# Designing a nanobody against a bacterial MerR-type protein

The target was a bacterial HTH merR-type domain-containing protein, possibly a single domain of it.

Target sequence: MTEFTVTRAGVKRGELARRSGCNPETIRYYETTGLLPEPARTEAGHRLYSEADQSRLRFILRSRELDFTLAEIRGLLSLVDDGDYSCAEIHALTANHLKSVSRKISDLRTLERTLKRISSECAKGNEPDCPIIDALAGPAIG

Starting nanobody, numbered sequentially: QVQLVESGGGLVQAEGSLRLSCLVSGDIVNYIAMGWYRQAPGKQREFVARIYNNGVTHYADSVRGRFTISKDNSKKTLYLQMGSLQPEDTAVYYCRLLSVYTYWGQGTQVTVSS

Structure prediction before any mutation:
């Protein structure tokens, strides 16, 4: 008996994890939350991830590297999935993220100034105690 | 627990108007966007309109100029004002809220007769 058999080009979860640089539990988590669609399965029951699944995972992982929240990533993926979006919507989704990044930069600059001052004081060798622990353990440094 | 409940659907003649409402209940914090989607019999669900917290909107080409999406944050309600309705607008309309998760309503039927 002859039939058309379409073999889906894909990889198992272990290979996907290797290629993407994340552990298999992370892939599982994204499936459970719906960020990744349910993959096809082999006859043995192993998950088989298509090229589209691999590209989607790569998008998720790169977005996480840029410190996007899962909610923001879901928003961006939803626009792609809908196939109909505008640049204004991208701005709407990322505006709060830009504010958060800007605040983190400001905080890091403040920390940098504080560490330079403290390090300079310690390098002089005149302090009986090192205040670095106090600076790190306390609230925001003014 | 977040729930979305649509209302305002019904039967209307062509060129008529309807206003759909979607009431959001439950503990939701920092949602991203809300929107309306529709599914006609035998077709896949399709995008209709989205609105973001900063007021940015986007419409499918098939409804642009006829439909208006809006929200009232104090009432936790999303609206879709539908004008110049045509038989092709007949579908079940769903409300969606995007947050950490995606939330959907149960849908409300809109039927446009000729």
């Amino acid at each position: 008996m002859t039939e058309f058999t379409v073999t889906r080009a894909g990889v198992k979860r272990g290979e996907l994890a290797r290629r993407s640089g994340c552990n298999p539990e992370t892939i599982r988590y994204y499936e459970t939350t719906g960020l990744l669609p349910e993959p096809a399965r082999t006859e043995a029951g192993h998950r088989l991830y298509s090229e589209a699944d691999q590209s989607r995972l790569r998008f998720i992982l790169r977005s996480r590297e840029l410190d996007f929240t899962l909610a923001e990533i879901r928003g961006l993926l939803s626009l792609v999935d809908d196939g109909d979006y505008s640049c204004a919507e991208i701005h709407a989704l990322t505006a709060n993220h830009l504010k958060s990044v800007s605040r983190k930069i400001s905080d890091l600059r403040t920390l940098e100034r504080t560490l330079k001052r403290i390090s300079s004081e310690c390098a002089k060798g005149n302090e009986p105690d090192c205040p670095i622990i106090d600076a790190l353990a306390g609230p925001a440094i003014g | 627990q977040v729930q979305l409940v649509e209302s305002g659907g019904g039967l209307v003649q062509a060129e008529g108007s309807l206003r759909l409402s979607c009431l959001v209940s439950g503990d939701i914090v920092n949602y991203i966007a809300m929107g309306w989607y529709r599914q006609a019999p035998g077709k896949q669900r399709e995008f209709v309109a989205r609105i973001y917290n900063n007021g940015v909107t986007h419409y499918a080409d098939s409804v642009r100029g006829r439909f208006t999406i809006s929200k009232d944050n104090s009432k936790k309600t999303l609206y879709l004002q539908m004008g110049s309705l045509q038989p092709e607008d007949t579908a079940v309309y769903y409300c969606r809220l995007l947050s950490v998760y995606t939330y959907w309503g149960q849908g409300t039927q809109v039927t446009v007769s000729s």

All structures and effects on binding described here were computed, and none has been checked by experiment.

1. The nanobody mutations I32Y in CDR1 and Y52Q in CDR2 were strongly disfavored by the calculation. In the parent, here the starting design, Ile32 rested against target Ala71, while Tyr52 hydrogen-bonded to target Glu89 and lay across Ala92 and Leu93. The variant could not be placed reliably on the target, and neither mutation could be blamed individually.

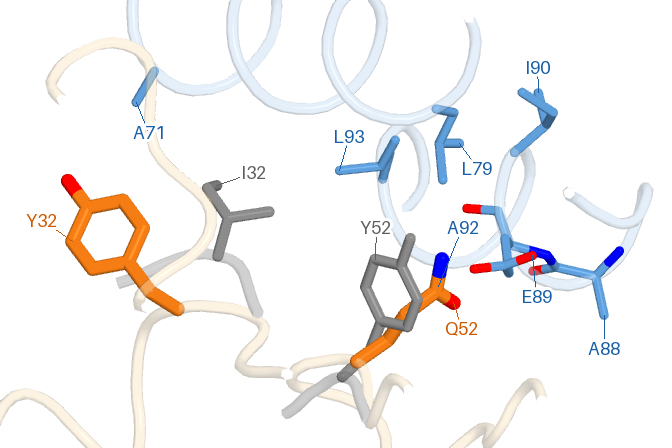
I32Y and Y52Q overlaid on the parent's pose near target Ala71, Glu89 and Leu93, with old side chains gray, new ones orange and target residues blue. In every panel, a dashed line is a polar contact in that particular model; only those that persist from model to model count as bonds in the text.

2. With H58M in CDR2 and L98N in CDR3, predicted binding was greatly reduced. His58 had hydrogen-bonded to target Asp84 and touched Tyr85, Ser86 and Glu89, while Leu98 had met target Arg74 and Ser78. No dependable binding mode emerged, perhaps because methionine cannot reproduce histidine's polar contact.

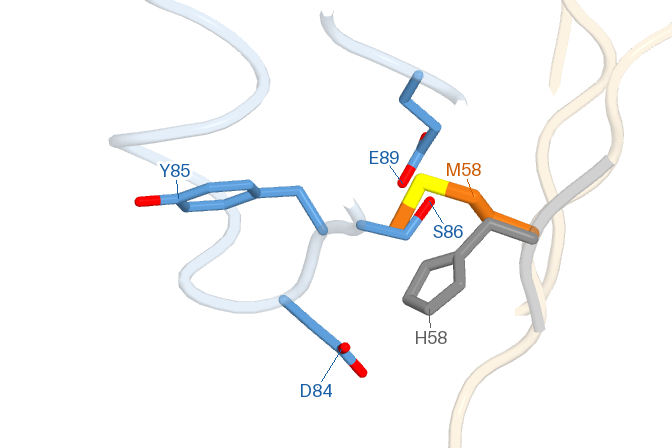
H58M superimposed on the parent's pose beside target Asp84, Tyr85, Ser86 and Glu89.

3. Y52R alone was predicted to be severely damaging. Arginine might have seemed a natural partner for target Glu89, yet the model found no convincing complex. A long, charged side chain may fit poorly where the tyrosine ring had covered the nonpolar Ala92 and Leu93.

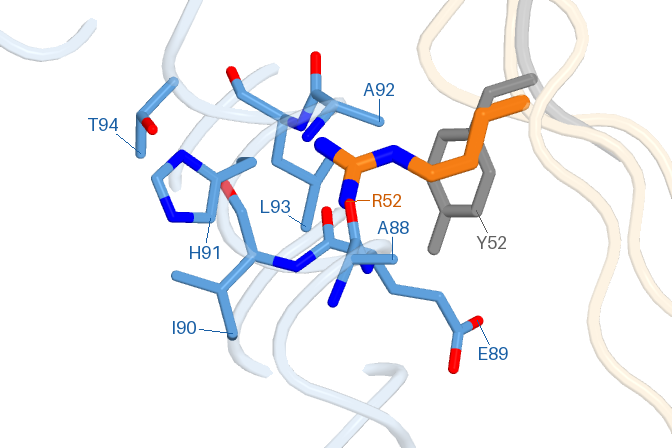
Y52R overlaid on the parent's pose near target Glu89, Ala92 and Leu93.

4. Y52T with L98D left predicted binding essentially unchanged, and the parent was kept. Thr52 retained contact only with target Ala92, while nanobody Arg50 settled against Glu89. Asp98 gave up the contact with target Arg74 and hydrogen-bonded to Ser78, which lost its bond to nanobody Arg96. In this combination, the tyrosine at position 52 was dispensable.

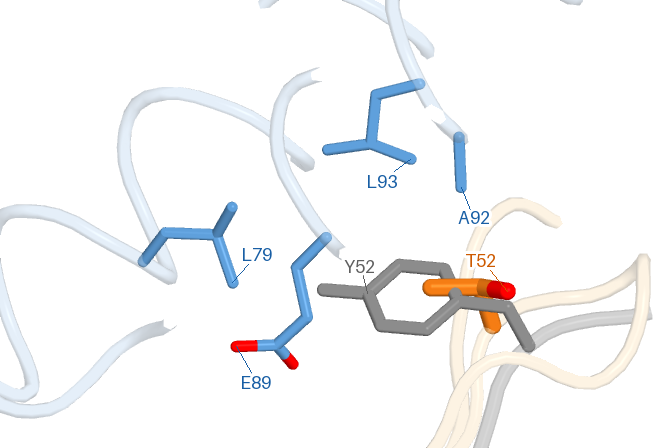
Y52T with target Leu79, Glu89, Ala92 and Leu93.

5. I32V together with the CDR3 mutation R96L was predicted to be tolerated, without displacing the parent. Val32, although smaller, reached target Glu72 and Leu93 as well as Ala71. Leu96 lost arginine's hydrogen bond to target Ser78 and salt bridge to Asp82. Either those bonds mattered little or the valine compensated.

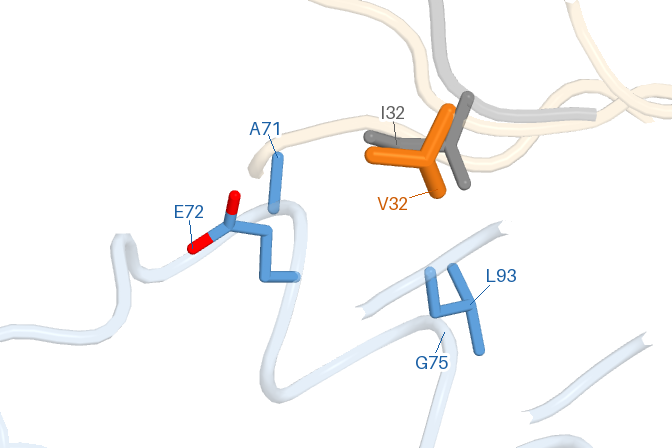
I32V with target Ala71, Glu72, Gly75 and Leu93.

6. The predicted effect of T102D in CDR3 was positive, and this variant became the parent. Thr102 had only grazed target Arg74, whereas Asp102 sat against it, and nanobody Ile32 gained contact with target Glu72. A negative charge near arginine plausibly helped, although no salt bridge was modeled.

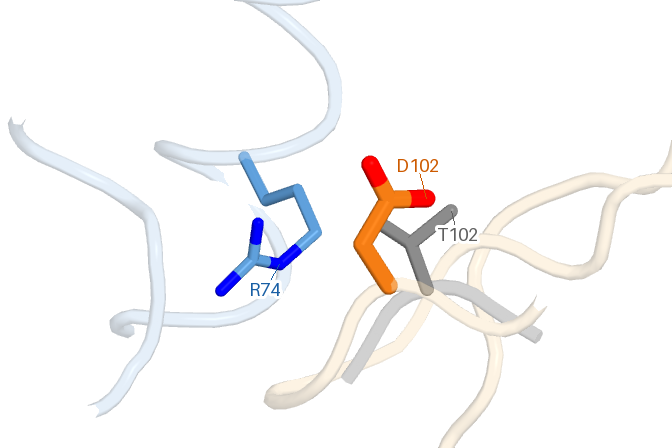
T102D beside target Arg74.

7. The CDR2 pair R50K and H58E underperformed badly in silico. Arg50 had formed salt bridges with target Asp82 and Glu89, hydrogen-bonded to the Asp84 backbone and leaned on Leu79. The variant had no well-defined placement. Lysine keeps the charge but may not span these partners as arginine's broad guanidinium group does, and Glu58 could have been repelled by the same acidic patch.

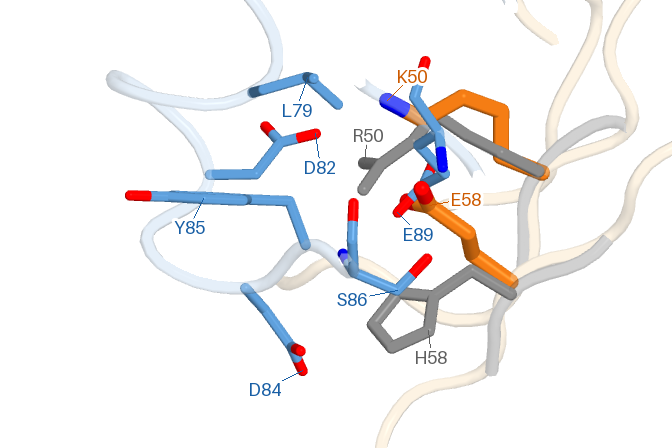
R50K and H58E laid onto the parent's pose near target Asp82, Asp84 and Glu89.

8. I28T and A33L in CDR1, N54S in CDR2 and L98I in CDR3 were jointly favored by the calculation, and all were carried forward. Leu33 brushed target Gly75 and Ser78, where alanine had made no stable contact, and Ile98 firmed up leucine's faint contact with Arg74. Position 28 stayed off the interface, and position 54 still only skimmed Ala92. Meanwhile, the nanobody lost the contacts of Val56 with Glu89 and His58 with Ser86, along with Ser99's backbone hydrogen bond to Arg74. Better nonpolar packing may have outweighed these losses, but no mutation was isolated.

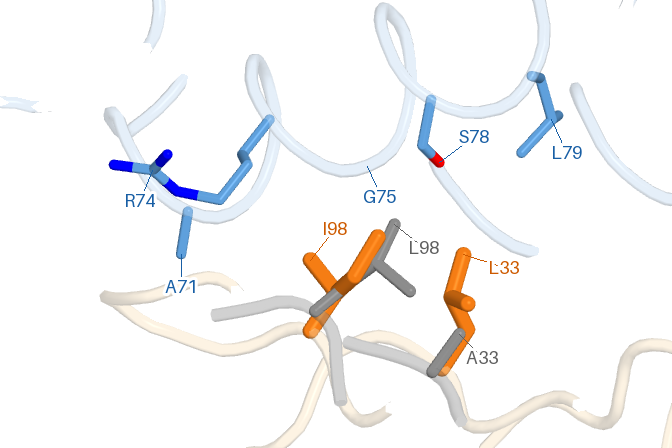
A33L and L98I with target Arg74, Gly75, Ser78 and Leu79.

9. R50N sharply reduced predicted binding. The short, neutral asparagine could not be expected to preserve the salt bridges to target Asp82 and Glu89, and no credible complex was obtained. This single mutation gave the clearest evidence that the modeled interface depended on Arg50.

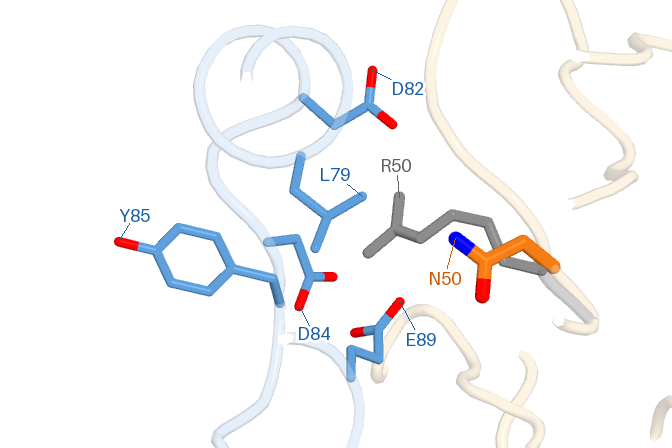
R50N superimposed on the parent's pose near target Asp82, Asp84 and Glu89.

10. V56I in CDR2 with I98A had a negative predicted effect. Despite its extra carbon, Ile56 made poorer contact with target Ala92 than valine had, and nanobody Tyr52 lost its contact there too. Ala98 still met target Arg74. Disturbance around Ala92 may have outweighed the gains in CDR3, where Arg96 hydrogen-bonded to Ser78, the Ser99 backbone bonded to Arg74, and Tyr101 touched Thr33.

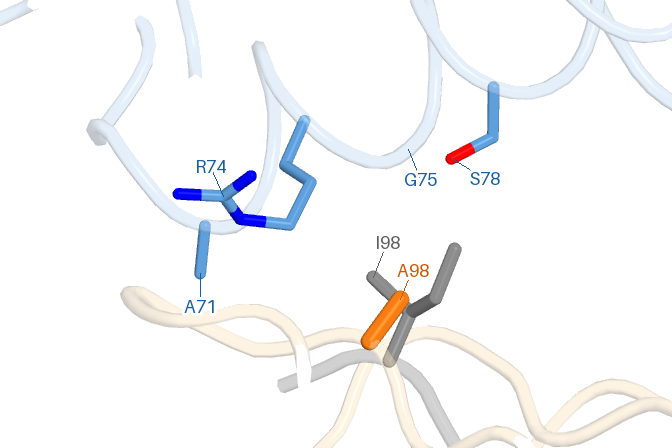
I98A with target Ala71, Arg74, Gly75 and Ser78.

11. H58G with R96Y was heavily disfavored by the calculation, which yielded no trustworthy arrangement of the chains. Glycine removed the side chain that had engaged target Asp84, Tyr85 and Glu89. Arg96 had only weakly contacted Ser78 and Asp82 in this parent, so losing histidine seemed the likelier cause, though the bulky tyrosine could also have interfered.

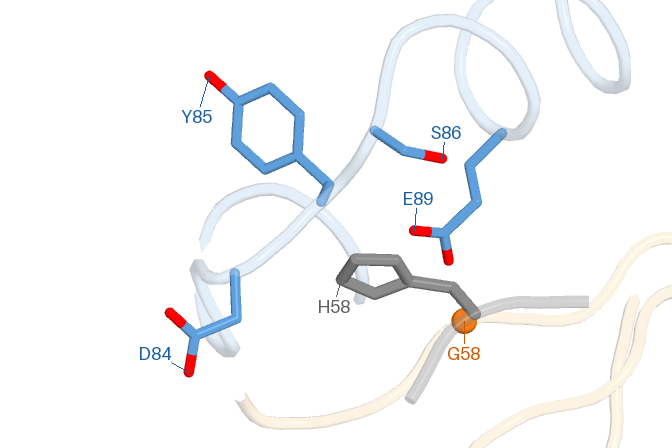
H58G beside target Asp84, Tyr85, Ser86 and Glu89.

12. The CDR3 mutations R96N, I98Y, Y101L and D102N were together predicted to be highly damaging. In the parent, Ile98 lay against target Arg74, and the other mutated residues made only glancing contacts. The variant's position was uncertain, leaving crowding by Tyr98 and removal of the Asp102 charge as possible explanations.

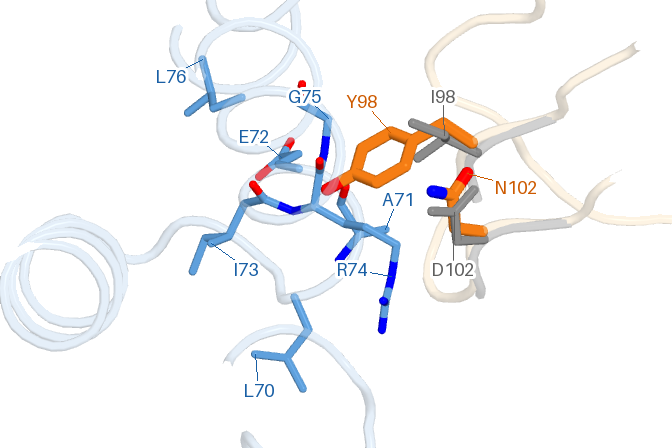
I98Y and D102N overlaid on the parent's pose near target Ala71, Arg74 and Gly75.

13. I32V with Y52S outperformed the parent in silico and replaced it. Val32 kept the contacts with target Ala71 and Glu72. Ser52 surrendered tyrosine's contacts with Glu89 and Leu93, including its hydrogen bond, and scarcely reached Ala92. Nanobody Leu33, however, now nestled against target Gly75, Leu79 and Leu93. The smaller side chains may have let this leucine seat more deeply, exchanging a polar bond for hydrophobic packing.

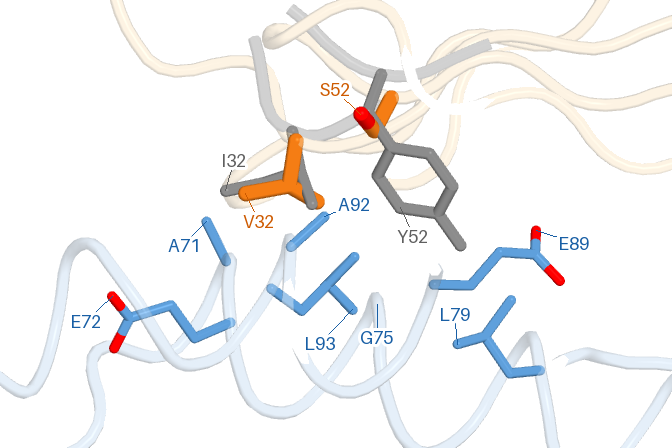
I32V and Y52S with target Ala71, Glu72, Glu89, Ala92 and Leu93.

14. Predicted binding was greatly reduced by V32G with L33H. Gly32 lost target Ala71 and Glu72 and only brushed Leu93. His33 kept Gly75 and Leu79 and gained a hydrogen bond to Ser78, but no longer reached Leu93. Elsewhere, nanobody Phe47 lost contact with Asp84, and Arg96 its salt bridge to Asp82. The new hydrogen bond apparently could not repay these losses.

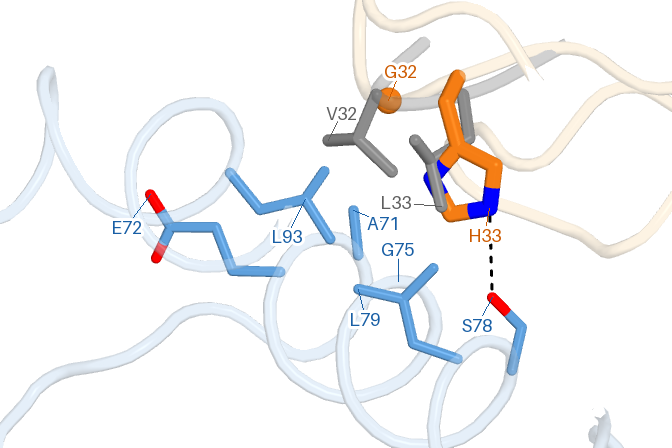
V32G and L33H with target Ala71, Gly75, Ser78, Leu79 and Leu93.

15. V100E in CDR3 was predicted to be roughly neutral and was not adopted. Both residues hydrogen-bonded to target Arg74 through their backbone, which probably explains the tolerance. The glutamate formed no salt bridge, and the one between nanobody Arg96 and target Asp82 disappeared.

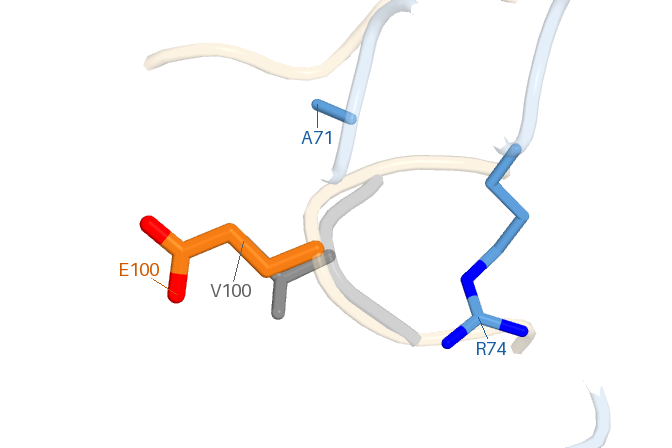
V100E with target Ala71 and Arg74.

16. The combination of S52D, V56A, H58F and D102W had a strongly negative predicted effect. Val56 had covered target Ala88, Glu89 and Ala92, and His58 had bonded to Asp84, whereas Ser52 and Asp102 had been marginal contacts. No reliable complex formed in the model. Reduced packing, the missing histidine bond or a new negative charge near target Glu89 could each have contributed.

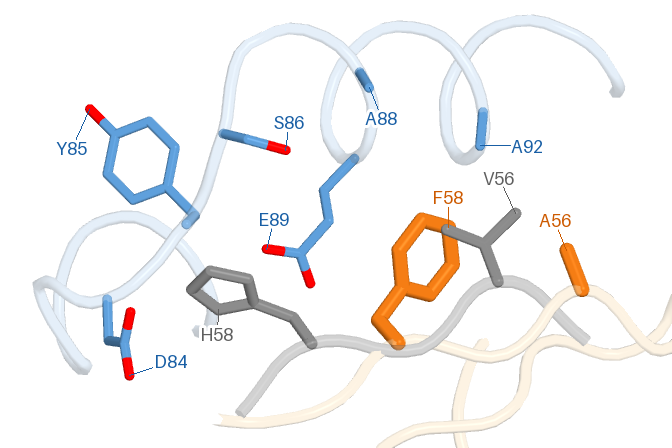
V56A and H58F laid onto the parent's pose near target Asp84, Ala88, Glu89 and Ala92.

The best design overall was variant 13, carrying I28T, I32V, A33L, Y52S, N54S, L98I and T102D. Its predicted binding was much improved over the start, although confidence in the modeled interface was only moderate.

Final nanobody: QVQLVESGGGLVQAEGSLRLSCLVSGDTVNYVLMGWYRQAPGKQREFVARISNSGVTHYADSVRGRFTISKDNSKKTLYLQMGSLQPEDTAVYYCRLISVYDYWGQGTQVTVSS

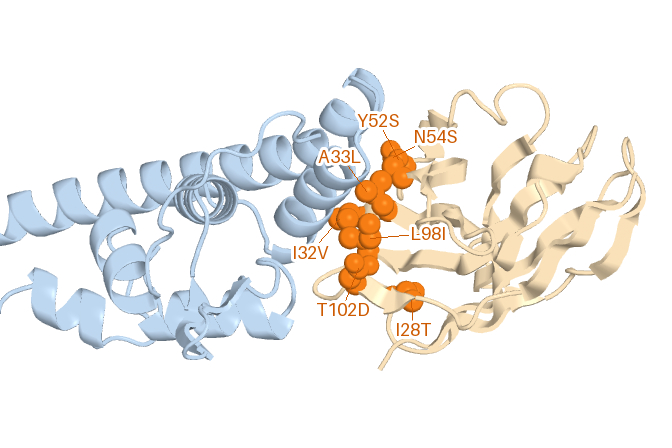
The final complex, with the target pale blue, the nanobody pale orange and side chains that differ from the start as orange spheres.

For this target, the predictions favored a binder that meets the acidic patch of Asp82, Asp84 and Glu89 with Arg50 and His58, supported by framework Tyr37 and Phe47. Every variant that replaced Arg50 or His58 fared far worse, though only Arg50 was tested alone. Against the target's helices, the favored side chains were aliphatic: Val32 at Ala71 and Glu72, Leu33 at Gly75, Leu79 and Leu93, and Val56 at Ala88 and Ala92. A small, neutral residue suited position 52. Target Arg74 was served by Ile98, the backbone at position 100 and a nearby Asp102, while the Arg96 salt bridge appeared less essential.

The calculations argued against arginine at position 52 and, less directly, against tyrosine at 32 or 98, glycine at 32 paired with histidine at 33, and acidic residues facing the target's acidic patch.